Reading a minibinder interface on a winged helix-turn-helix domain, edit by edit

The binder covers a surface made of helices and the loops beside them, where greasy patches lie next to both acidic and basic side chains. The target is the ArnR1-like winged helix-turn-helix domain-containing protein from Sulfolobales, and the sequence shown may be one domain of it. The binder is a 65-residue minibinder. Every structure and every effect on binding described here is computed; none has been measured.

Target sequence: MVKCSIEILNAILVAVYDATNGSLSAHVPLEAILRRFPGHLRGDVRRCVKELIKRGLLTLHPTRGSTTYQLTQRGLECATRLIKGEISSIEECY
Starting binder: PPLSPLEAFRERRREMRRIFRRILNPILVKLGQPPLAPGPEGDAQLSAPGRRDDEEEERRLAAAQ

Here is the predicted structure of the unmutated complex.
């Protein structure tokens, strides 16, 4: 299993921000996240999205028969700082 | 004058693609792959299925004007 590099985690968080248009009330299926990445990275993305949940930057929003993903407040603040260039990594999101 | 909803959407999409290339390119370089080119060529490589969603929303906004 490939380890989840910090760079892939940063990219996933920004992809969720983009897919939800920065909204805390929006939730998106995994496919919406995956399709923002080149195909050869999507296995890593699928494996590593769970780490952002563990870090409290995303949360699951279960629906009947499927799982969707949503920014937490911390995740939105962190993604915004990454996008603005104020930080370079989610490790700076305390 | 303020941007129309369509112009605002287009500007936001361009900005988000630029940001995402900036974040993704270090990953590609670490894998020994070339970074994505700036502009339309690099955008086409990023997310062909995701660009289809953007194109659909763009068509919807254009039709609403």
């Amino acid at each position: 299993m490939v380890k989840c590099s910090i760079e892939i985690l940063n990219a996933i968080l920004v992809a969720v921000y983009d897919a939800t248009n920065g909204s805390l009330s929006a939730h998106v299926p995994l496919e919406a996240i995956l399709r923002r990445f080149p195909g050869h990275l999507r296995g890593d993305v699928r494996r590593c999205v769970k780490e952002l949940i563990k870090r409290g930057l995303l949360t699951l929003h279960p629906t009947r028969g499927s799982t969707t993903y949503q920014l937490t407040q911390r995740g939105l603040e962190c993604a915004t700082r990454l996008i603005k260039g104020e930080i370079s990594s989610i490790e700076e999101c305390y | 004058p303020p941007l129309s909803p369509l112009e605002a959407f287009r500007e936001r999409r361009r900005e988000m693609r630029r940001i995402f290339r900036r974040i993704l390119n270090p990953i590609l370089v670490k894998l020994g792959q070339p970074p994505l080119a700036p502009g339309p060529e690099g955008d086409a490589q990023l997310s062909a299925p995701g660009r289809r969603d953007d194109e659909e929303e763009e068509r919807r906004l254009a039709a609403a004007q």

On the target, the nonpolar part of the site includes I8, A11, V14, A15, F37, P38, L41 and I83. Around it are the acids E7 and D18 and the bases R35, R36 and R42. The binder's helix 1 supplies most of the starting contacts. Its R12 and R13 pair with target D18, its K30 pairs with target E7, and I19, F20, I23, L24 and I27 cover nonpolar ground. From helix 3, binder D53 forms a salt bridge with target R35. Each design below makes one edit to the current lead, which at first is the starting binder.

1. Binder L24 sits in helix 1. What happens when L24F swaps this branched aliphatic side chain for a larger, flat aromatic one?
Result: A large predicted loss, so the starting binder remains the current lead. L24 rests against target F37, P38 and L41. With F24 the model settles on no reliable placement, so its new contacts cannot be read. A plausible inference is that the bulkier ring does not fit where leucine did.

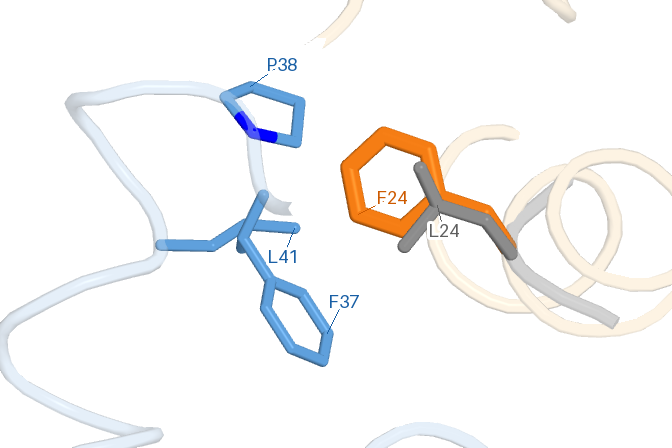
L24F laid onto the earlier design's pose, with the old side chain gray, the new one orange and target residues F37, P38 and L41 blue. Only one of the repeated predictions is pictured each time, with dashes for its possible hydrogen bonds; the text counts only contacts that most of the models share.

2. F20 is also in helix 1. How does the interface respond to F20H, which keeps a ring but makes it more polar?
Result: The modelled interface deteriorates, and the current lead is unchanged. F20 lies against target A11, A15, R36 and F37, whereas H20 sits against D18 instead. Binder L24 also loses its contact with P38. Histidine's polarity probably suits the nonpolar patch less well than phenylalanine does.

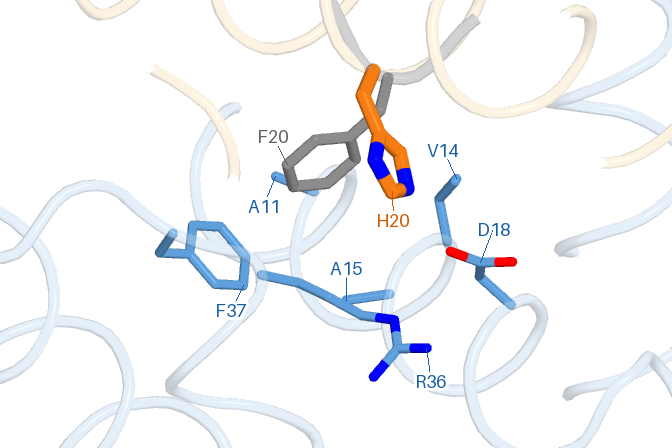
Close-up of F20H with target residues A11, V14, A15, D18, R36 and F37.

3. Helix 1 also carries R22. What does R22Q do, removing the positive charge but keeping a polar side chain?
Result: Predicted binding is about the same, and the edit is not carried forward. The R22 side chain hydrogen-bonds to the backbone of target I83; Q22 makes no lasting contact with the target. Meanwhile binder M16 gains contact with I83, which may help offset the loss.

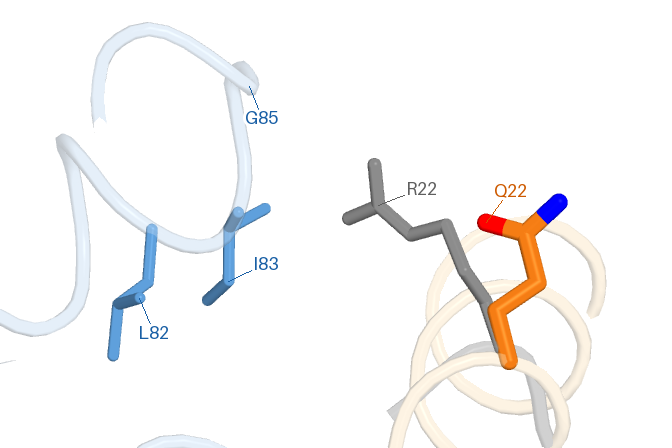
Close-up of R22Q with target residues L82, I83 and G85.

4. I23 belongs to the nonpolar face of helix 1. What follows from I23V, which shortens the side chain by one carbon but keeps it branched and greasy?
Result: A large predicted gain, and I23V becomes the current lead. I23 touches target N10, A11 and V14; V23 keeps A11 and V14 but gives up N10. Binder F20 also loses contact with A15. The shorter side chain may simply fit better, but the listed contacts, which shrink, do not explain so large a gain.

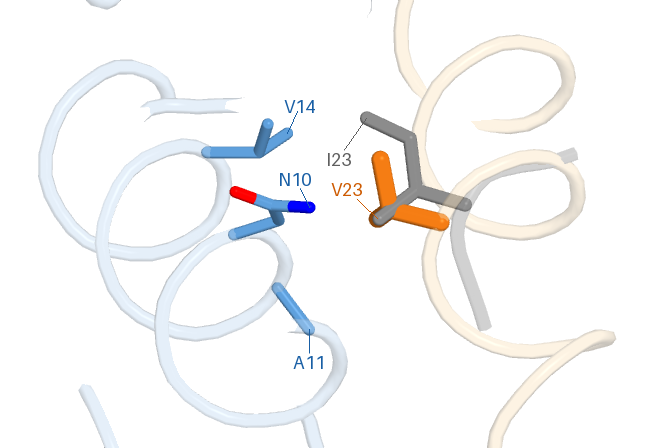
Close-up of I23V with target residues N10, A11 and V14.

5. With V23 in place, attention moves to L31, near the end of helix 1. Does it matter if L31N turns a nonpolar side chain into a polar one?
Result: No real change is predicted, and the I23V design stays in front. L31 makes only marginal contact with target H40 and L41, and N31 keeps just a marginal touch on L41. Binder K30 loses its packing against target E7. The small part residue 31 plays at the interface probably explains why the swap costs so little.

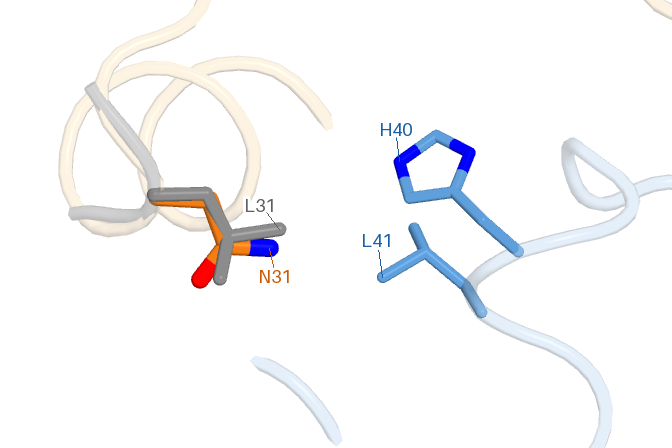
Close-up of L31N with target residues H40 and L41.

6. R22 returns, now in the I23V background. What if R22E reverses its charge?
Result: This edit is predicted to impair binding severely, and the current lead stands. In the lead, the R22 side chain hydrogen-bonds to the backbone of target L82 and I83. With E22 the model gives no trustworthy pose. Since glutamine also lost this bond at little predicted cost, the negative charge itself is the likelier problem.

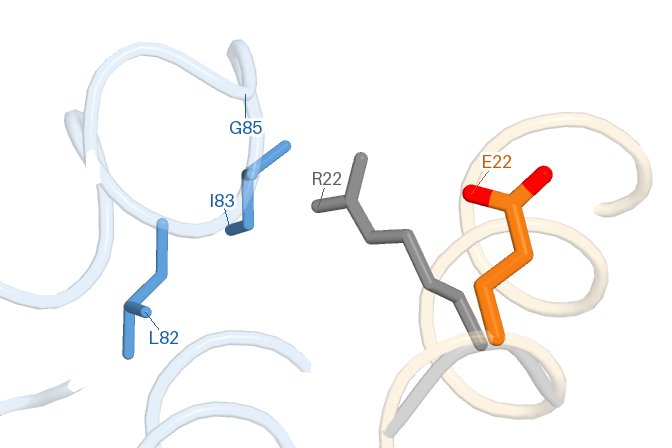
Close-up of R22E with target residues L82, I83 and G85.

7. F20 is tested again, this time with F20Y, which adds a hydroxyl to the ring. Is the aromatic character enough?
Result: A plain predicted loss, leaving the current lead as it was. F20 lies on target A11, R36 and F37. The binder shifts in the model, and Y20 contacts N10, A11 and V14 instead. L24 loses P38, and K30 loses its packing on target E7. The added polar group may be unwelcome beside F37, though the shift makes any single cause uncertain.

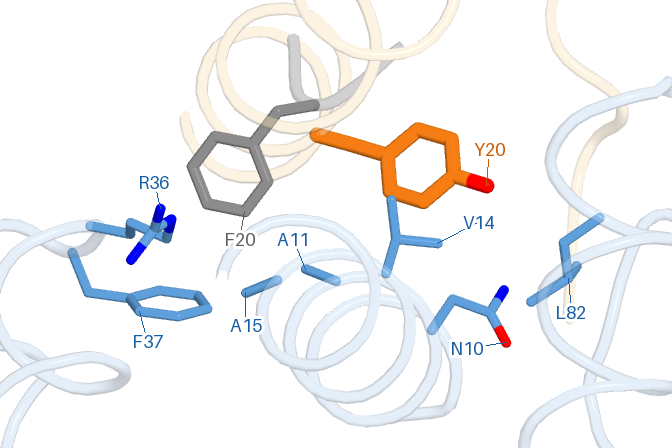
Close-up of F20Y with target residues N10, A11, V14, A15, R36, F37 and L82.

8. V29 lies in helix 1 as well. What is the effect of V29I, a slightly larger side chain of the same nonpolar kind?
Result: The prediction hardly moves, and the edit is not adopted. Neither V29 nor I29 keeps a stable contact with the target. With no role at the interface before or after, little change is what one would expect from so mild a swap.

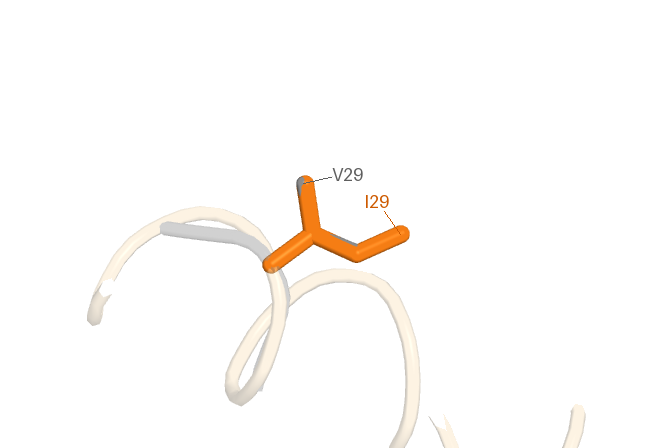
Close-up of V29I, where no target residue is close enough to be drawn.

9. R13 sits near the start of helix 1. What does R13E do by replacing a base with an acid?
Result: The modelled interface deteriorates, and the I23V design is still the current lead. R13 forms a salt bridge with target D18, while E13 has no steady partner on the target. The likely reason is charge: an acid cannot pair with acidic D18 and would tend to repel it.

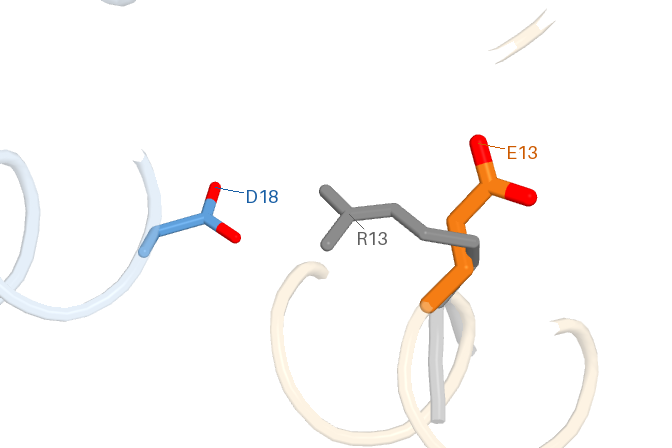
Close-up of R13E with target residue D18.

10. What if position 13 loses its charge but keeps a long side chain, as in R13M?
Result: A large predicted loss; R13 is retained. The salt bridge with target D18 disappears, the binder adopts a different pose, and M13 makes only slight contact with target E7. Methionine has no charge to offer D18, which probably contributes, but the contacts do not show why this edit fares worse than R13E.

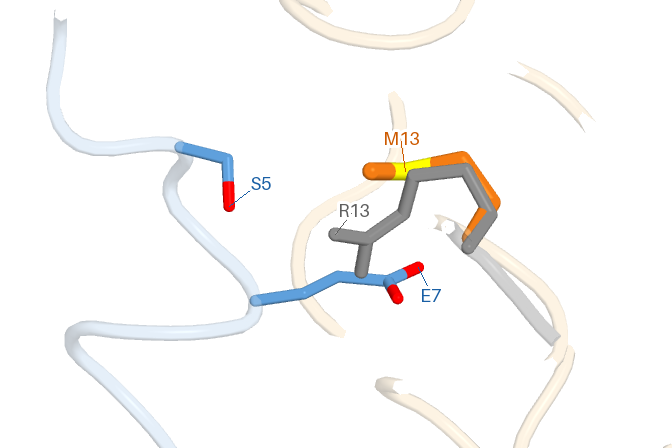
Close-up of R13M, the old binder laid onto the new pose, with target residues S5 and E7.

11. G50 is in helix 3, away from the main helix 1 contacts. What does G50Q bring by adding a long, polar, uncharged side chain?
Result: A predicted gain, and the current lead becomes I23V/G50Q. G50 only grazes target R35, whereas Q50 lies against both R35 and R36. Glycine has no side chain to reach with, so the improvement plausibly comes from the new contact with these two arginines.

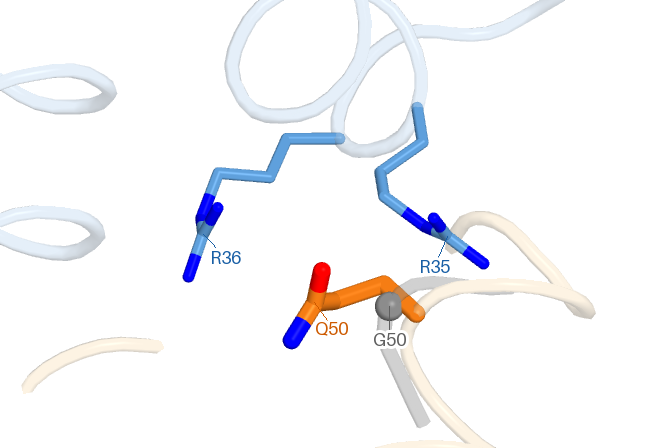
Close-up of G50Q with target residues R35 and R36.

12. Back in helix 1, how does the new lead take L28T, a smaller and more polar side chain?
Result: It is predicted to impair binding, and I23V/G50Q holds its place. L28 has only slight contact with target H40 and L41, and T28 has no steady contact at all. Binder P26 gains contact with target E7, but L24 loses P38 and Q33 loses its hydrogen bond to H40. Losing nonpolar bulk may unsettle these neighbors.

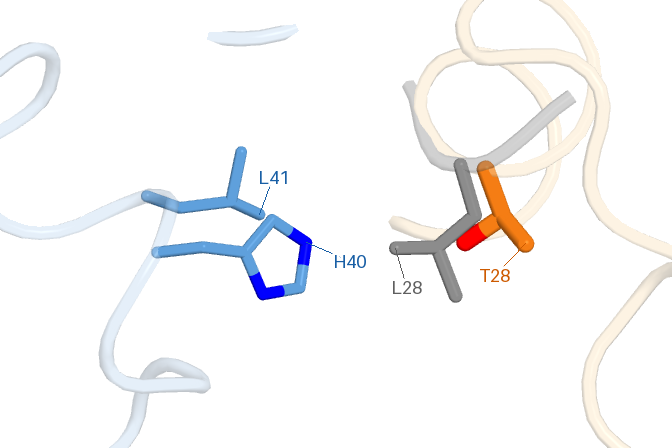
Close-up of L28T with target residues H40 and L41.

13. I19L, in helix 1, keeps the size and greasiness and changes only where the side chain branches. Is that harmless?
Result: No, a predicted loss follows, and the current lead keeps I19. Both I19 and L19 lie against target V14 and I83. The changes are nearby: R13 loses its salt bridge with D18 and its closeness to like-charged R36, and R22 loses its hydrogen bond to the backbone of I83. The altered shape may disturb these neighbors.

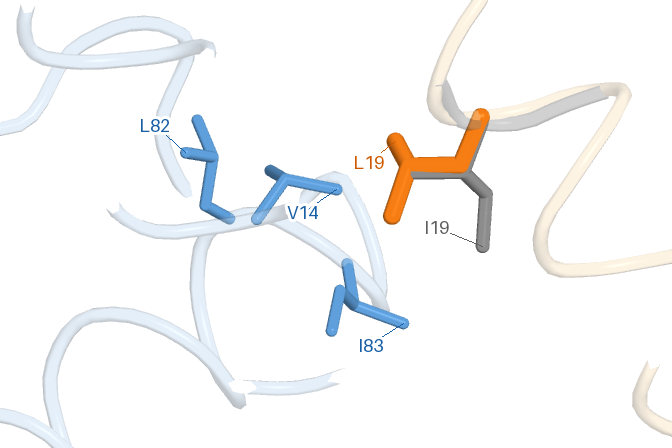
Close-up of I19L with target residues V14, L82 and I83.

14. Q33 is in the loop after helix 1. What does Q33E change by adding a negative charge at nearly the same size?
Result: Predicted binding stays level, so I23V/G50Q is not replaced. Q33 and E33 both hydrogen-bond to target H40 and rest against it. Binder Q50 also gains a hydrogen bond to R36, without a clear predicted benefit. Preserving the H40 contacts probably explains the flat outcome.

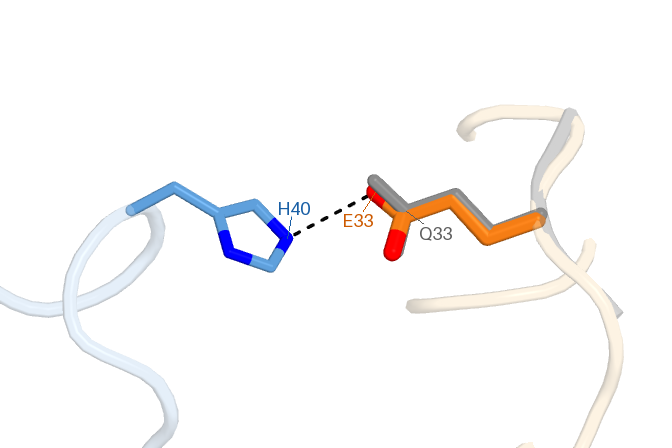
Close-up of Q33E with target residue H40.

15. D53, in helix 3, is an acid facing a basic part of the target. What if D53T makes it neutral?
Result: The modelled interface improves, and I23V/G50Q/D53T becomes the current lead. D53 forms a salt bridge with target R35, but T53 has only slight contact with it. Losing a charge pair would usually be expected to hurt, and the contacts do not explain this gain.

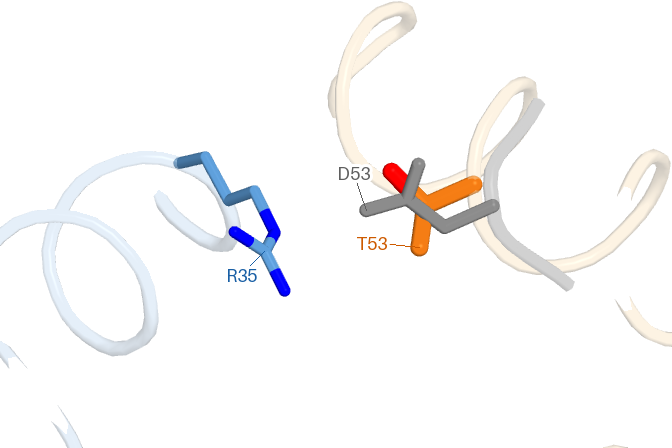
Close-up of D53T with target residue R35.

16. Position 13 is tried once more, in the new lead. What does R13A do by cutting the side chain back to a single carbon?
Result: A large predicted loss, and I23V/G50Q/D53T remains the lead. R13 forms a salt bridge with target D18 while lying near like-charged R36. With A13 the model finds no dependable pose. Alanine can neither pair with D18 nor reach far, which probably matters more than any relief from R36.

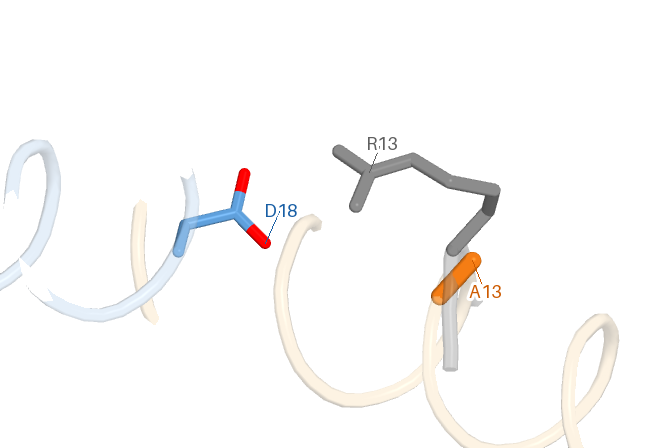
Close-up of R13A with target residue D18.

The best design overall is I23V/G50Q/D53T, predicted to be far better than the starting binder.

Final binder: PPLSPLEAFRERRREMRRIFRRVLNPILVKLGQPPLAPGPEGDAQLSAPQRRTDEEEERRLAAAQ

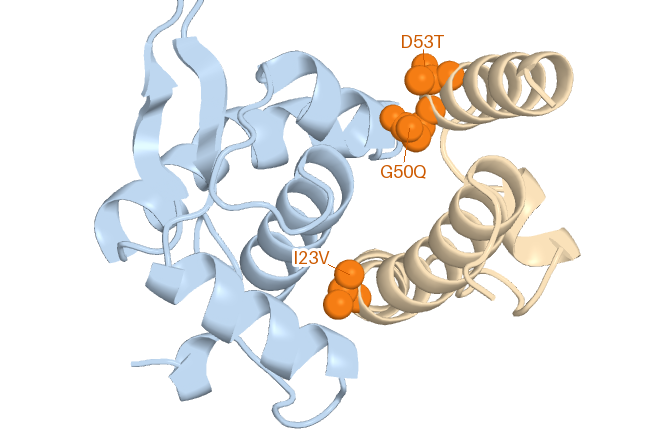
The whole final complex, target pale blue and binder pale orange, with the side chains that differ from the start as orange spheres.

What does this target want from a binder? The predictions favor a helix with a positive charge at position 13 to meet target D18; an acid, methionine and alanine all do worse there. They favor phenylalanine at 20, near target R36 and F37, over histidine or tyrosine. Leucine at 24, isoleucine at 19 and leucine at 28 each beat the one alternative tried, and valine at 23 suits A11 and V14 better than isoleucine. At 22, arginine and glutamine come out about equal, but glutamate should be avoided.

On helix 3, the predictions favor a long polar side chain at 50, which reaches target R35 and R36, and threonine over aspartate at 53, for reasons the contacts leave open. Positions 29, 31 and 33 tolerated the single swaps tried. In the final model, R12 also pairs with D18, K30 pairs with target E7, I27 covers I8 and L41, and S47 bonds with R42; none of these four was varied, so their importance is untested. The broad lesson is to match charge at D18, keep the helix's greasy face nonpolar and well fitted, and not assume that every salt bridge helps.